Designing a nanobody against the DNA/RNA-binding protein Alba

Alba, here from an archaeon of the TACK group, poses a problem of mixed chemistry. Its strands carry leucine, isoleucine and phenylalanine close to glutamate and arginine, with a helix alongside. A binder has to cover oily patches without stranding charged groups away from water or a partner.

The target sequence is: MEESALIIVSTKKPVMNYVTACVTAFNSGHRKLLLRARGRSISSAVDVVNLLKSGFLSGLKVERVGVGSEDVDGGNDPVSFIEIEISRP

The starting binder, a nanobody of 121 residues, is: QVQLVESGGGLVQPGGSLRLSCAASGIIFSVYDAGWYRQAPGKQRELVARSYSGGSTNYADSVKGRFTISRDNDKSTVYLQMNSLKPEDTAVYYCNIRAYDIATGKGYDSWGQGTQVTVSS

This is the structural model for those sequences.
Amino acid sequence: MEESALIIVSTKKPVMNYVTACVTAFNSGHRKLLLRARGRSISSAVDVVNLLKSGFLSGLKVERVGVGSEDVDGGNDPVSFIEIEISRP
Amino acid sequence: QVQLVESGGGLVQPGGSLRLSCAASGIIFSVYDAGWYRQAPGKQRELVARSYSGGSTNYADSVKGRFTISRDNDKSTVYLQMNSLKPEDTAVYYCNIRAYDIATGKGYDSWGQGTQVTVSS
Repeated sequence: MEESALIIVSTKKPVMNYVTACVTAFNSGHRKLLLRARGRSISSAVDVVNLLKSGFLSGLKVERVGVGSEDVDGGNDPVSFIEIEISRP
Repeated sequence: QVQLVESGGGLVQPGGSLRLSCAASGIIFSVYDAGWYRQAPGKQRELVARSYSGGSTNYADSVKGRFTISRDNDKSTVYLQMNSLKPEDTAVYYCNIRAYDIATGKGYDSWGQGTQVTVSS
């Protein structure tokens, strides 16, 4: 796949939807995925990674973790975010 | 915050060269596709060149052989080397980072503010 793939993880969908999306992407030929989440969704992104490691893709690697903050909807209330790069051997 | 800062634009004579730079911050740059778009007055924004995170590149037909995109992941920077410039290349050039959000099926894009390139004698 030429186009870079990411998953924006939110609390609007069950964690398993994102797990399934990751498995499907890896099975279709992506070698790396980026998970991005903000605020309360950060713990969900980590849950996705943990479920992938334990139940679906043994040997999954966490290549990098980036953290920071960003403004939401142009407001003055910055919200934490995470980016998690994962790969399949 | 995700920030994209373009530089390197300016006024140049036909046949001249310019090199555009775009520095990114607030992201893991190496995992995104990075590219350049341009928009001339009264026209739609168009893709000029893209550097995919996997290493491949894509160019608009109008710039093939004249423009070269490159990236430096260690500096979180994408470049556009523009040679043999023509008046038709006059436009605002925008830096873009992009990934495909596989959960929604939509593109995730961020854009710079743009840098003006003017090619005239």

Every structure and binding effect described here is computed, and none is measured. Residues are numbered sequentially along each chain, with no antibody numbering scheme. Each design is made from the running best and compared with it. The running best is at first the starting nanobody, whose position on Alba cannot be modelled with confidence.

What is the expected binding outcome of phenylalanine in place of Tyr32, in the binder's CDR1 loop, together with histidine in place of Tyr100, in its CDR3?

Prediction: Probably diminished binding. The first mutation removes a hydroxyl, and the second substitutes a smaller, more polar ring. Neither design settles into a reliable pose, so contacts cannot explain the decline, and it cannot be assigned to either mutation. Both tyrosines stay.

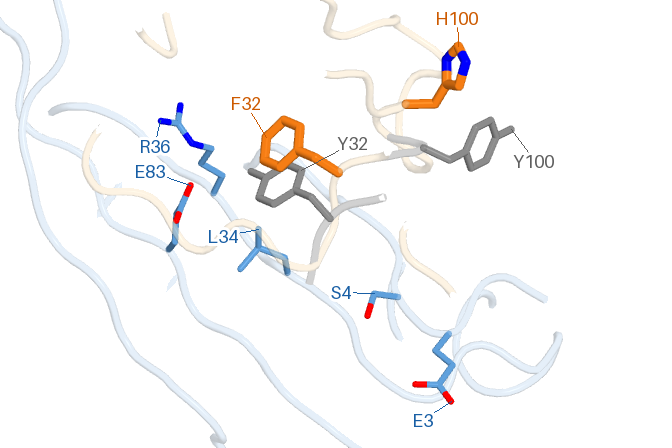
Phenylalanine in place of Tyr32 and histidine in place of Tyr100, with old side chains gray, new ones orange, and the target's Glu3, Ser4, Leu34, Arg36 and Glu83 blue. Dashes in these pictures mark polar contacts in a single prediction; a bond that most other predictions lack is treated as absent in the text.

How does the design with serine in place of the binder's Tyr32 bind compared with the running best?

Prediction: It is expected to bind more weakly. Serine keeps a hydroxyl but gives up the ring and most of the reach. The pose remains uncertain, so no particular contact can be blamed.

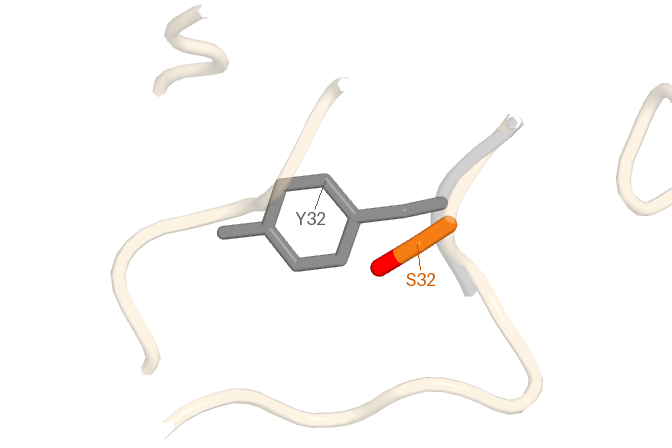
Serine in place of Tyr32, with the two designs superimposed and no target residue near enough to draw.

Valine in place of the binder's Tyr32: keep or toss, binding-wise?

Prediction: Toss; modelled binding worsens. Again there is no dependable pose to interpret. With a small polar and a small oily residue both falling short, the size of the ring may matter here. The starting nanobody remains the running best.

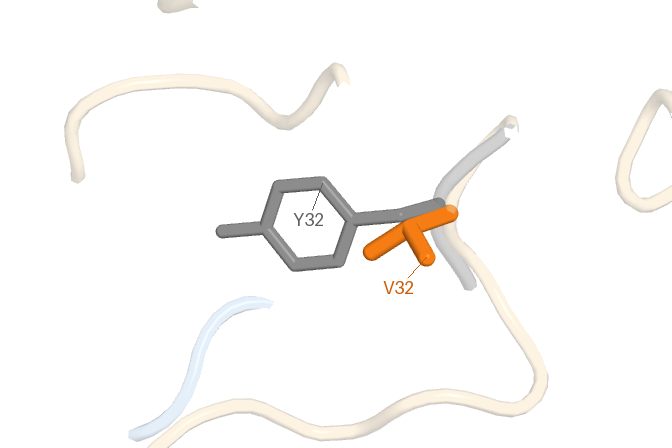
Valine in place of Tyr32, with the old binder overlaid on the new pose and no target residue close enough to show.

Does alanine in place of Gly26, in the binder's CDR1, affect binding?

Prediction: It seems to: computed binding improves greatly, and this design becomes the running best. The nanobody now has a credible pose, yet Ala26 only grazes the target's Glu83, too little to explain such a gain. Alanine restricts a backbone that glycine leaves flexible, so it may steady the loop and help the neighboring Ile27 and Ile28 lie against Alba's strands.

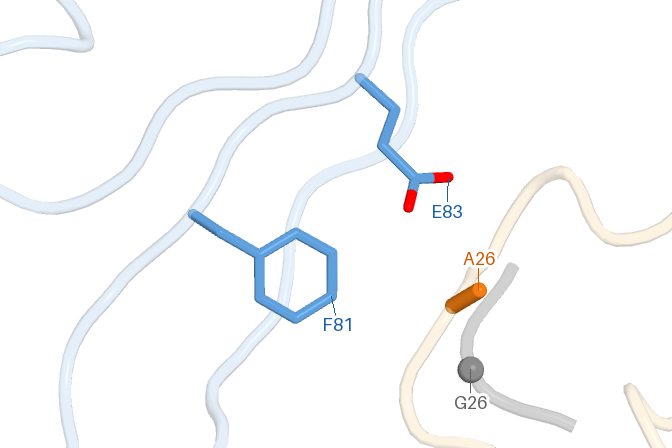
Alanine in place of Gly26, beside the target's Phe81 and Glu83.

Would arginine in place of Ser53, in the binder's CDR2, plus proline in place of Ile102, in its CDR3, bind better or worse than the running best?

Prediction: Far worse, by computation. Ile102 rests against the target's Ala5 and Ile7 and makes a backbone-to-backbone hydrogen bond with its Leu6. Proline keeps both side-chain contacts and adds the target's Ala25, but the bond disappears, as might be expected of a residue with no backbone NH. Arg53 reaches the target's Glu2, where serine has no lasting contact. The pose shifts, bringing the binder's Ile28 against the target's Glu85 and parting the binder's Asp101 from the target's Ile8. The lost bond is a plausible cause, though neither mutation is tested alone.

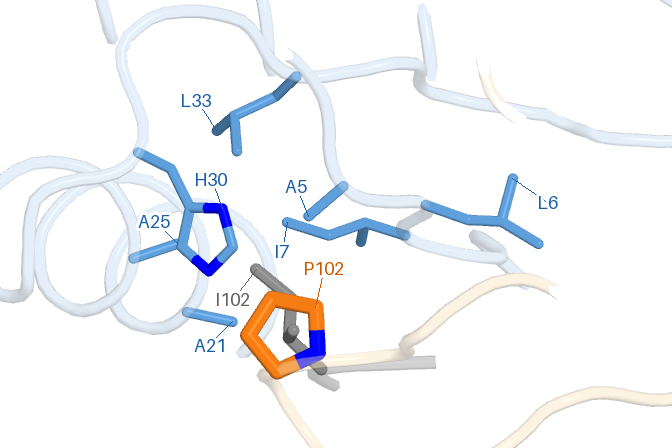
Proline in place of Ile102, with target residues including Ala5, Leu6, Ile7 and Ala25.

What is the expected binding outcome of aspartate in place of Tyr100, in the binder's CDR3?

Prediction: Probably much diminished binding. Tyr100 only brushes the target's Leu6. With aspartate the nanobody docks differently, the new residue lying against the target's Lys12 and hydrogen-bonding through its backbone to the target's Ser10. A short, charged side chain may be unable to support the earlier arrangement beside an oily strand.

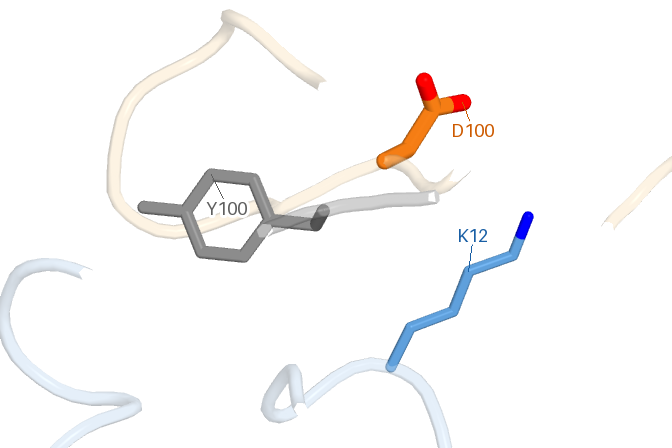
Aspartate in place of Tyr100, near the target's Lys12, with the old binder overlaid on the new pose.

How does the design with isoleucine in place of Asp101, also in the binder's CDR3, compare with the running best?

Prediction: It is expected to bind far more weakly. Asp101 lies against the target's Ile8 and hydrogen-bonds to that residue's backbone. Isoleucine might seem a natural partner for Ile8, but its side chain cannot make the bond, and the pose becomes unreliable. A short polar group appears more useful here than extra hydrocarbon.

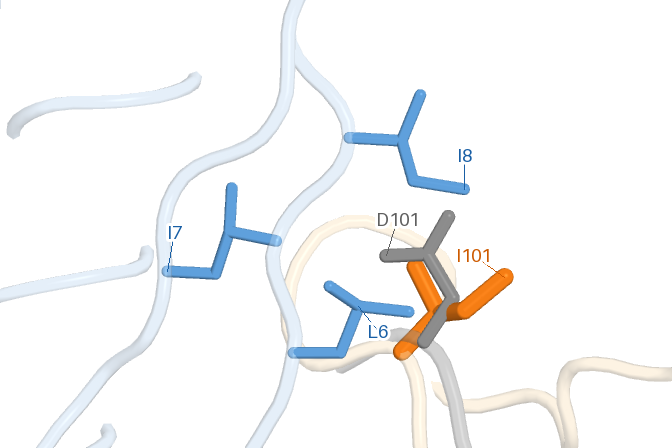
Isoleucine in place of Asp101, alongside the target's Leu6, Ile7 and Ile8.

Phenylalanine in place of Ile28, in the binder's CDR1, with serine in place of Ile102, in its CDR3: keep or toss?

Prediction: Toss; modelled binding worsens sharply. Ile28 sits against the target's Leu34 and Arg64, with its backbone bonded to the target's Glu83, while Ile102 covers the target's Ala5 and Ile7. After the mutations no trustworthy pose remains. The ring may crowd the first site, or serine may leave the second uncovered; this design cannot separate the two.

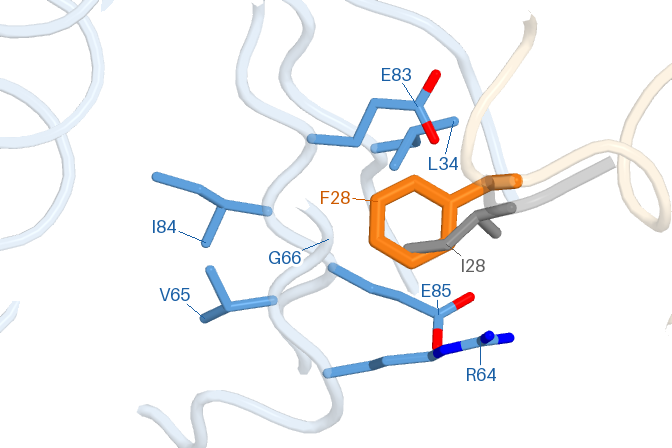
Phenylalanine in place of Ile28, overlaid on the earlier pose among the target's Leu34, Arg64, Glu83 and Glu85.

Does histidine in place of Tyr108, in the binder's CDR3, affect binding?

Prediction: It seems to: computed binding weakens. Tyrosine spans the target's Leu6 and Ile8, whereas histidine touches only Ile8. The smaller, more polar ring probably covers this oily pair less well.

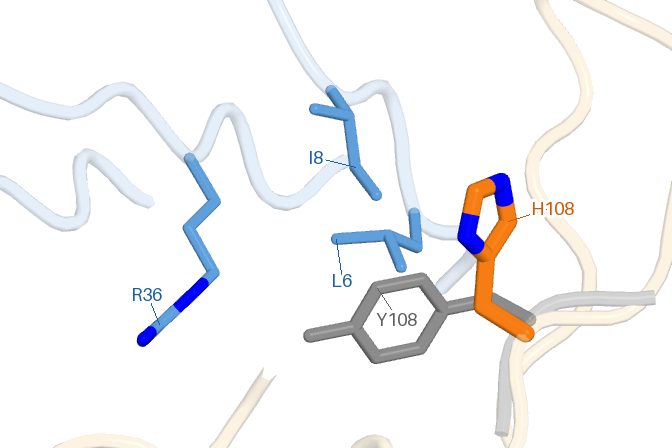
Histidine in place of Tyr108, with the target's Leu6, Ile8 and Arg36.

Would lysine in place of Ala26, in the binder's CDR1, bind better or worse than the running best?

Prediction: Far worse in the model. Alanine's light touch on the target's Glu83 might suggest an opening for a salt bridge, but with lysine the pose is no longer dependable. The position may have room for little more than a methyl group, and the target's Arg36 could also repel a positive charge. Ala26 stays.

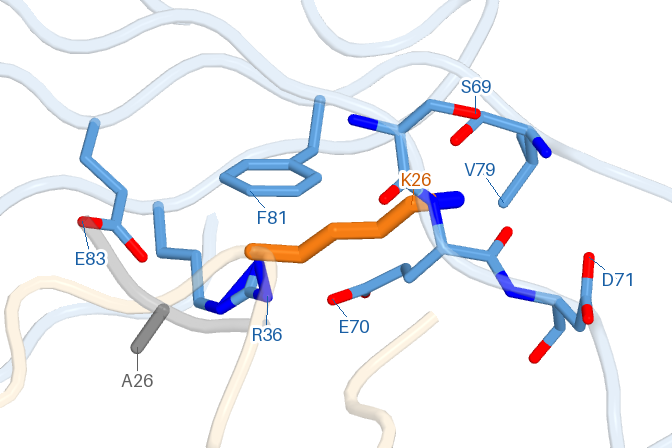
Lysine in place of Ala26, overlaid on the earlier pose near the target's Arg36, Glu70, Phe81 and Glu83.

What is the expected binding outcome of glutamate in place of Tyr32, in the binder's CDR1, with threonine in place of Asp101, in its CDR3?

Prediction: Probably much diminished binding. In the running best, Tyr32 skims the target's Leu6 and Arg36, and Asp101 bonds to the backbone of the target's Ile8. The variant cannot be placed with confidence. Glutamate trades a ring for a charge, and threonine trades a charge for a shorter, branched side chain; either or both could be responsible.

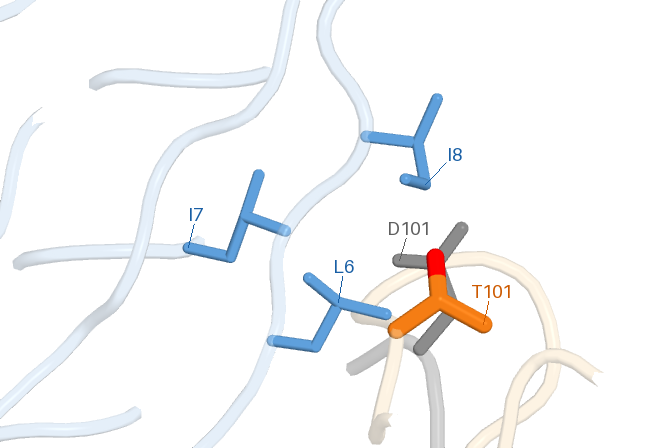
Threonine in place of Asp101, overlaid on the earlier pose beside the target's Leu6, Ile7 and Ile8.

How does the design with glycine in place of Ile27, in the binder's CDR1, compare with the running best?

Prediction: It is expected to bind more weakly. Glycine preserves the backbone hydrogen bond to the target's Glu83 but gives up isoleucine's contact with the target's Gly66 and Phe81. Elsewhere, the binder's Ala103 leaves the target's Tyr18, while the binder's Tyr32 and Tyr100 gain hydrogen bonds to the target's Glu83 and Leu6, respectively. Those bonds apparently do not make up for the lost oily contact and a looser loop.

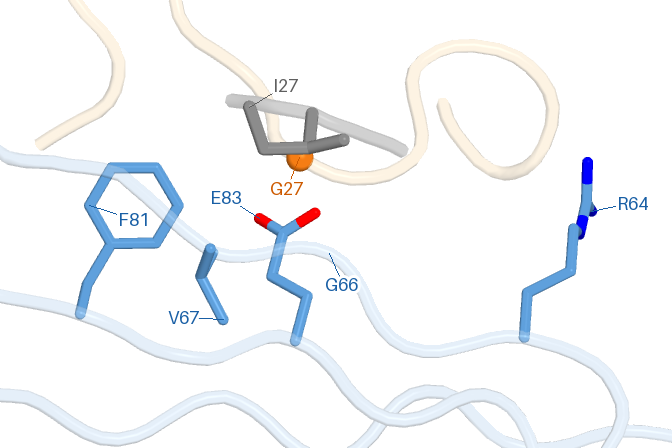
Glycine in place of Ile27, with the target's Arg64, Gly66, Val67, Phe81 and Glu83.

Phenylalanine in place of Ile102, in the binder's CDR3: keep or toss?

Prediction: Keep; modelled binding improves, making this the running best. Phenylalanine retains the contacts with the target's Ala5 and Ile7 and the backbone bond with its Leu6, and extends to its Ala25 and His30. The larger ring probably fills more of the space between strand and helix while leaving the backbone free to pair. The binder's Ile28 also gains contact with the target's Glu85, and the backbone of the binder's Ala103 bonds to the target's Lys13.

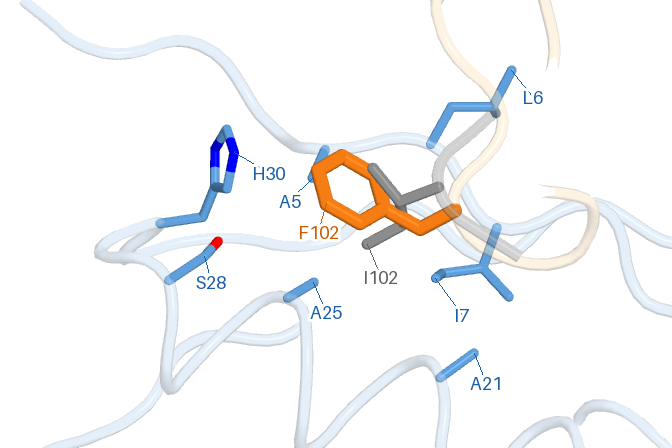
Phenylalanine in place of Ile102, among the target's Ala5, Leu6, Ile7, Ala25 and His30.

Does glutamate in place of Asp101, in the binder's CDR3, affect binding?

Prediction: It seems to: computed binding weakens. Glutamate still touches the target's Ile8 but loses the hydrogen bond to its backbone, and the binder's Phe102 slips off the target's Ile7. The charge is unchanged, so the extra methylene probably misplaces the carboxylate.

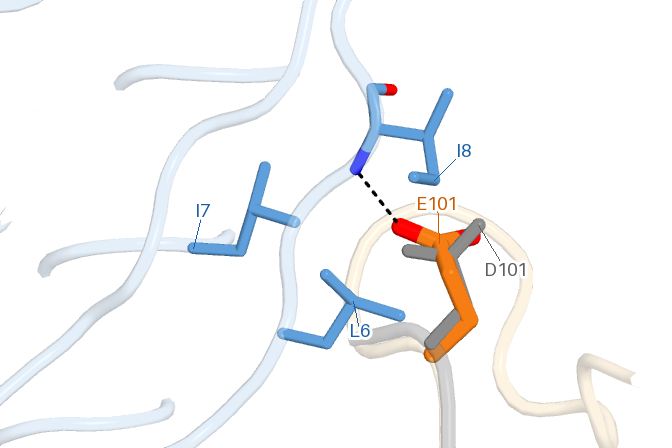
Glutamate in place of Asp101, next to the target's Leu6, Ile7 and Ile8.

Would aspartate in place of Ser30 plus leucine in place of Val31, both in the binder's CDR1, bind better or worse than the running best?

Prediction: Better in the model, and this design becomes the running best. Ser30 hydrogen-bonds to the target's Glu3, whereas Asp30 forms a salt bridge with the target's Arg64. Leu31 keeps valine's contact with the target's Leu34 and exchanges the target's Ser4 for its Glu85. The binder's Ser25, Ile28 and Tyr32 gain contact with the target's Phe81, Glu83 and Leu34, respectively. Meanwhile the binder's Val2 leaves the target's Arg36, and Asp101 loses both its bond and its contact with the target's Ile8, so that bond is not indispensable. A better seated CDR1 seems to outweigh these losses, though neither mutation can take the credit alone.

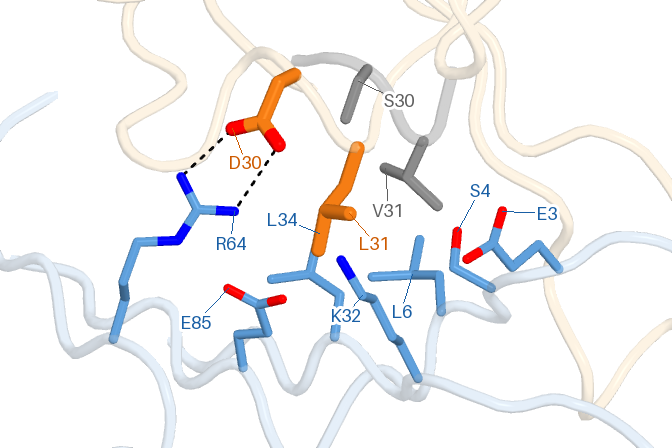
Aspartate in place of Ser30 and leucine in place of Val31, with target residues including Glu3, Ser4, Leu34, Arg64 and Glu85.

What is the expected binding outcome of asparagine in place of Ala26 with arginine in place of Ile28, both in the binder's CDR1?

Prediction: Probably much diminished binding. Ala26 lightly touches the target's Arg36 and Glu83, while Ile28 nestles among its Leu34, Arg64, Glu83, Ile84 and Glu85. The variant has no reliable pose. Arginine would put a positive charge beside the target's Leu34 and Arg64, and asparagine may be too large for its position, but their effects cannot be separated.

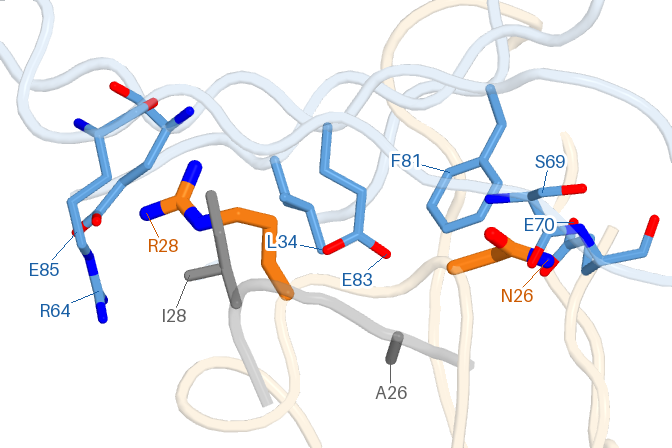
Asparagine in place of Ala26 and arginine in place of Ile28, overlaid on the earlier pose with target residues including Leu34, Arg64, Phe81, Glu83 and Glu85.

The overall best design carries alanine in place of Gly26, aspartate in place of Ser30, leucine in place of Val31 and phenylalanine in place of Ile102. It is predicted to bind far better than the starting nanobody, with a confidently modelled interface.

Its sequence is: QVQLVESGGGLVQPGGSLRLSCAASAIIFDLYDAGWYRQAPGKQRELVARSYSGGSTNYADSVKGRFTISRDNDKSTVYLQMNSLKPEDTAVYYCNIRAYDFATGKGYDSWGQGTQVTVSS

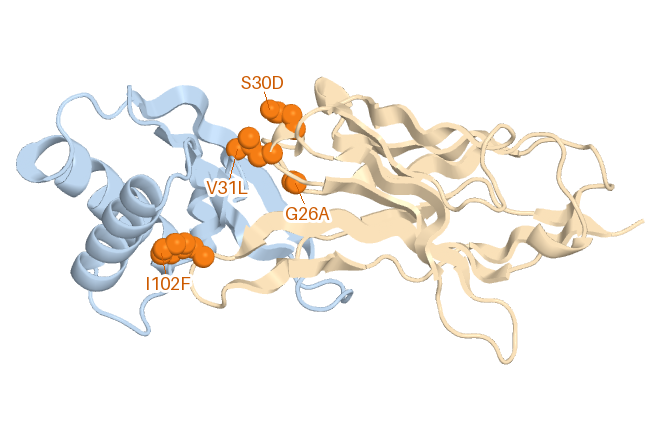
The whole final complex, with the target pale blue, the binder pale orange and the side chains that differ from the start shown as orange spheres.

The predictions favor a binder that holds Alba with two loops. In CDR1, they favor a small alanine at 26, followed by oily side chains: Ile27 over the target's Gly66, Val67 and Phe81, and Ile28 and Leu31 against its Leu34. Polar partners surround this patch. The backbones of Ile27 and Ile28 bond to the target's Glu83, Asp30 pairs with its Arg64, and Tyr32 bonds to its Arg36 and Glu83. From the binder's framework, Gln1, Gln3 and Ser25 add hydrogen bonds to the target's Arg38, Asp71 and Glu70, respectively.

In CDR3, the predictions favor large aromatic residues on a backbone free to pair. The binder's Tyr100 and Phe102 both make backbone bonds with the target's Leu6, Phe102 reaches the helix at the target's Ala21, Thr24 and Ala25, and the binder's Tyr108 covers the target's Leu6 and Ile8. Aspartate fares best of the residues tried at binder position 101, although it has no steady contact in the final design.

On the binder, the predictions argue against glycine or lysine at 26, stripping the side chain from 27, and shrinking the tyrosines at 32, 100 or 108. They also discourage phenylalanine or arginine at 28 and proline or serine at 102, though less certainly, since each appears only alongside another mutation.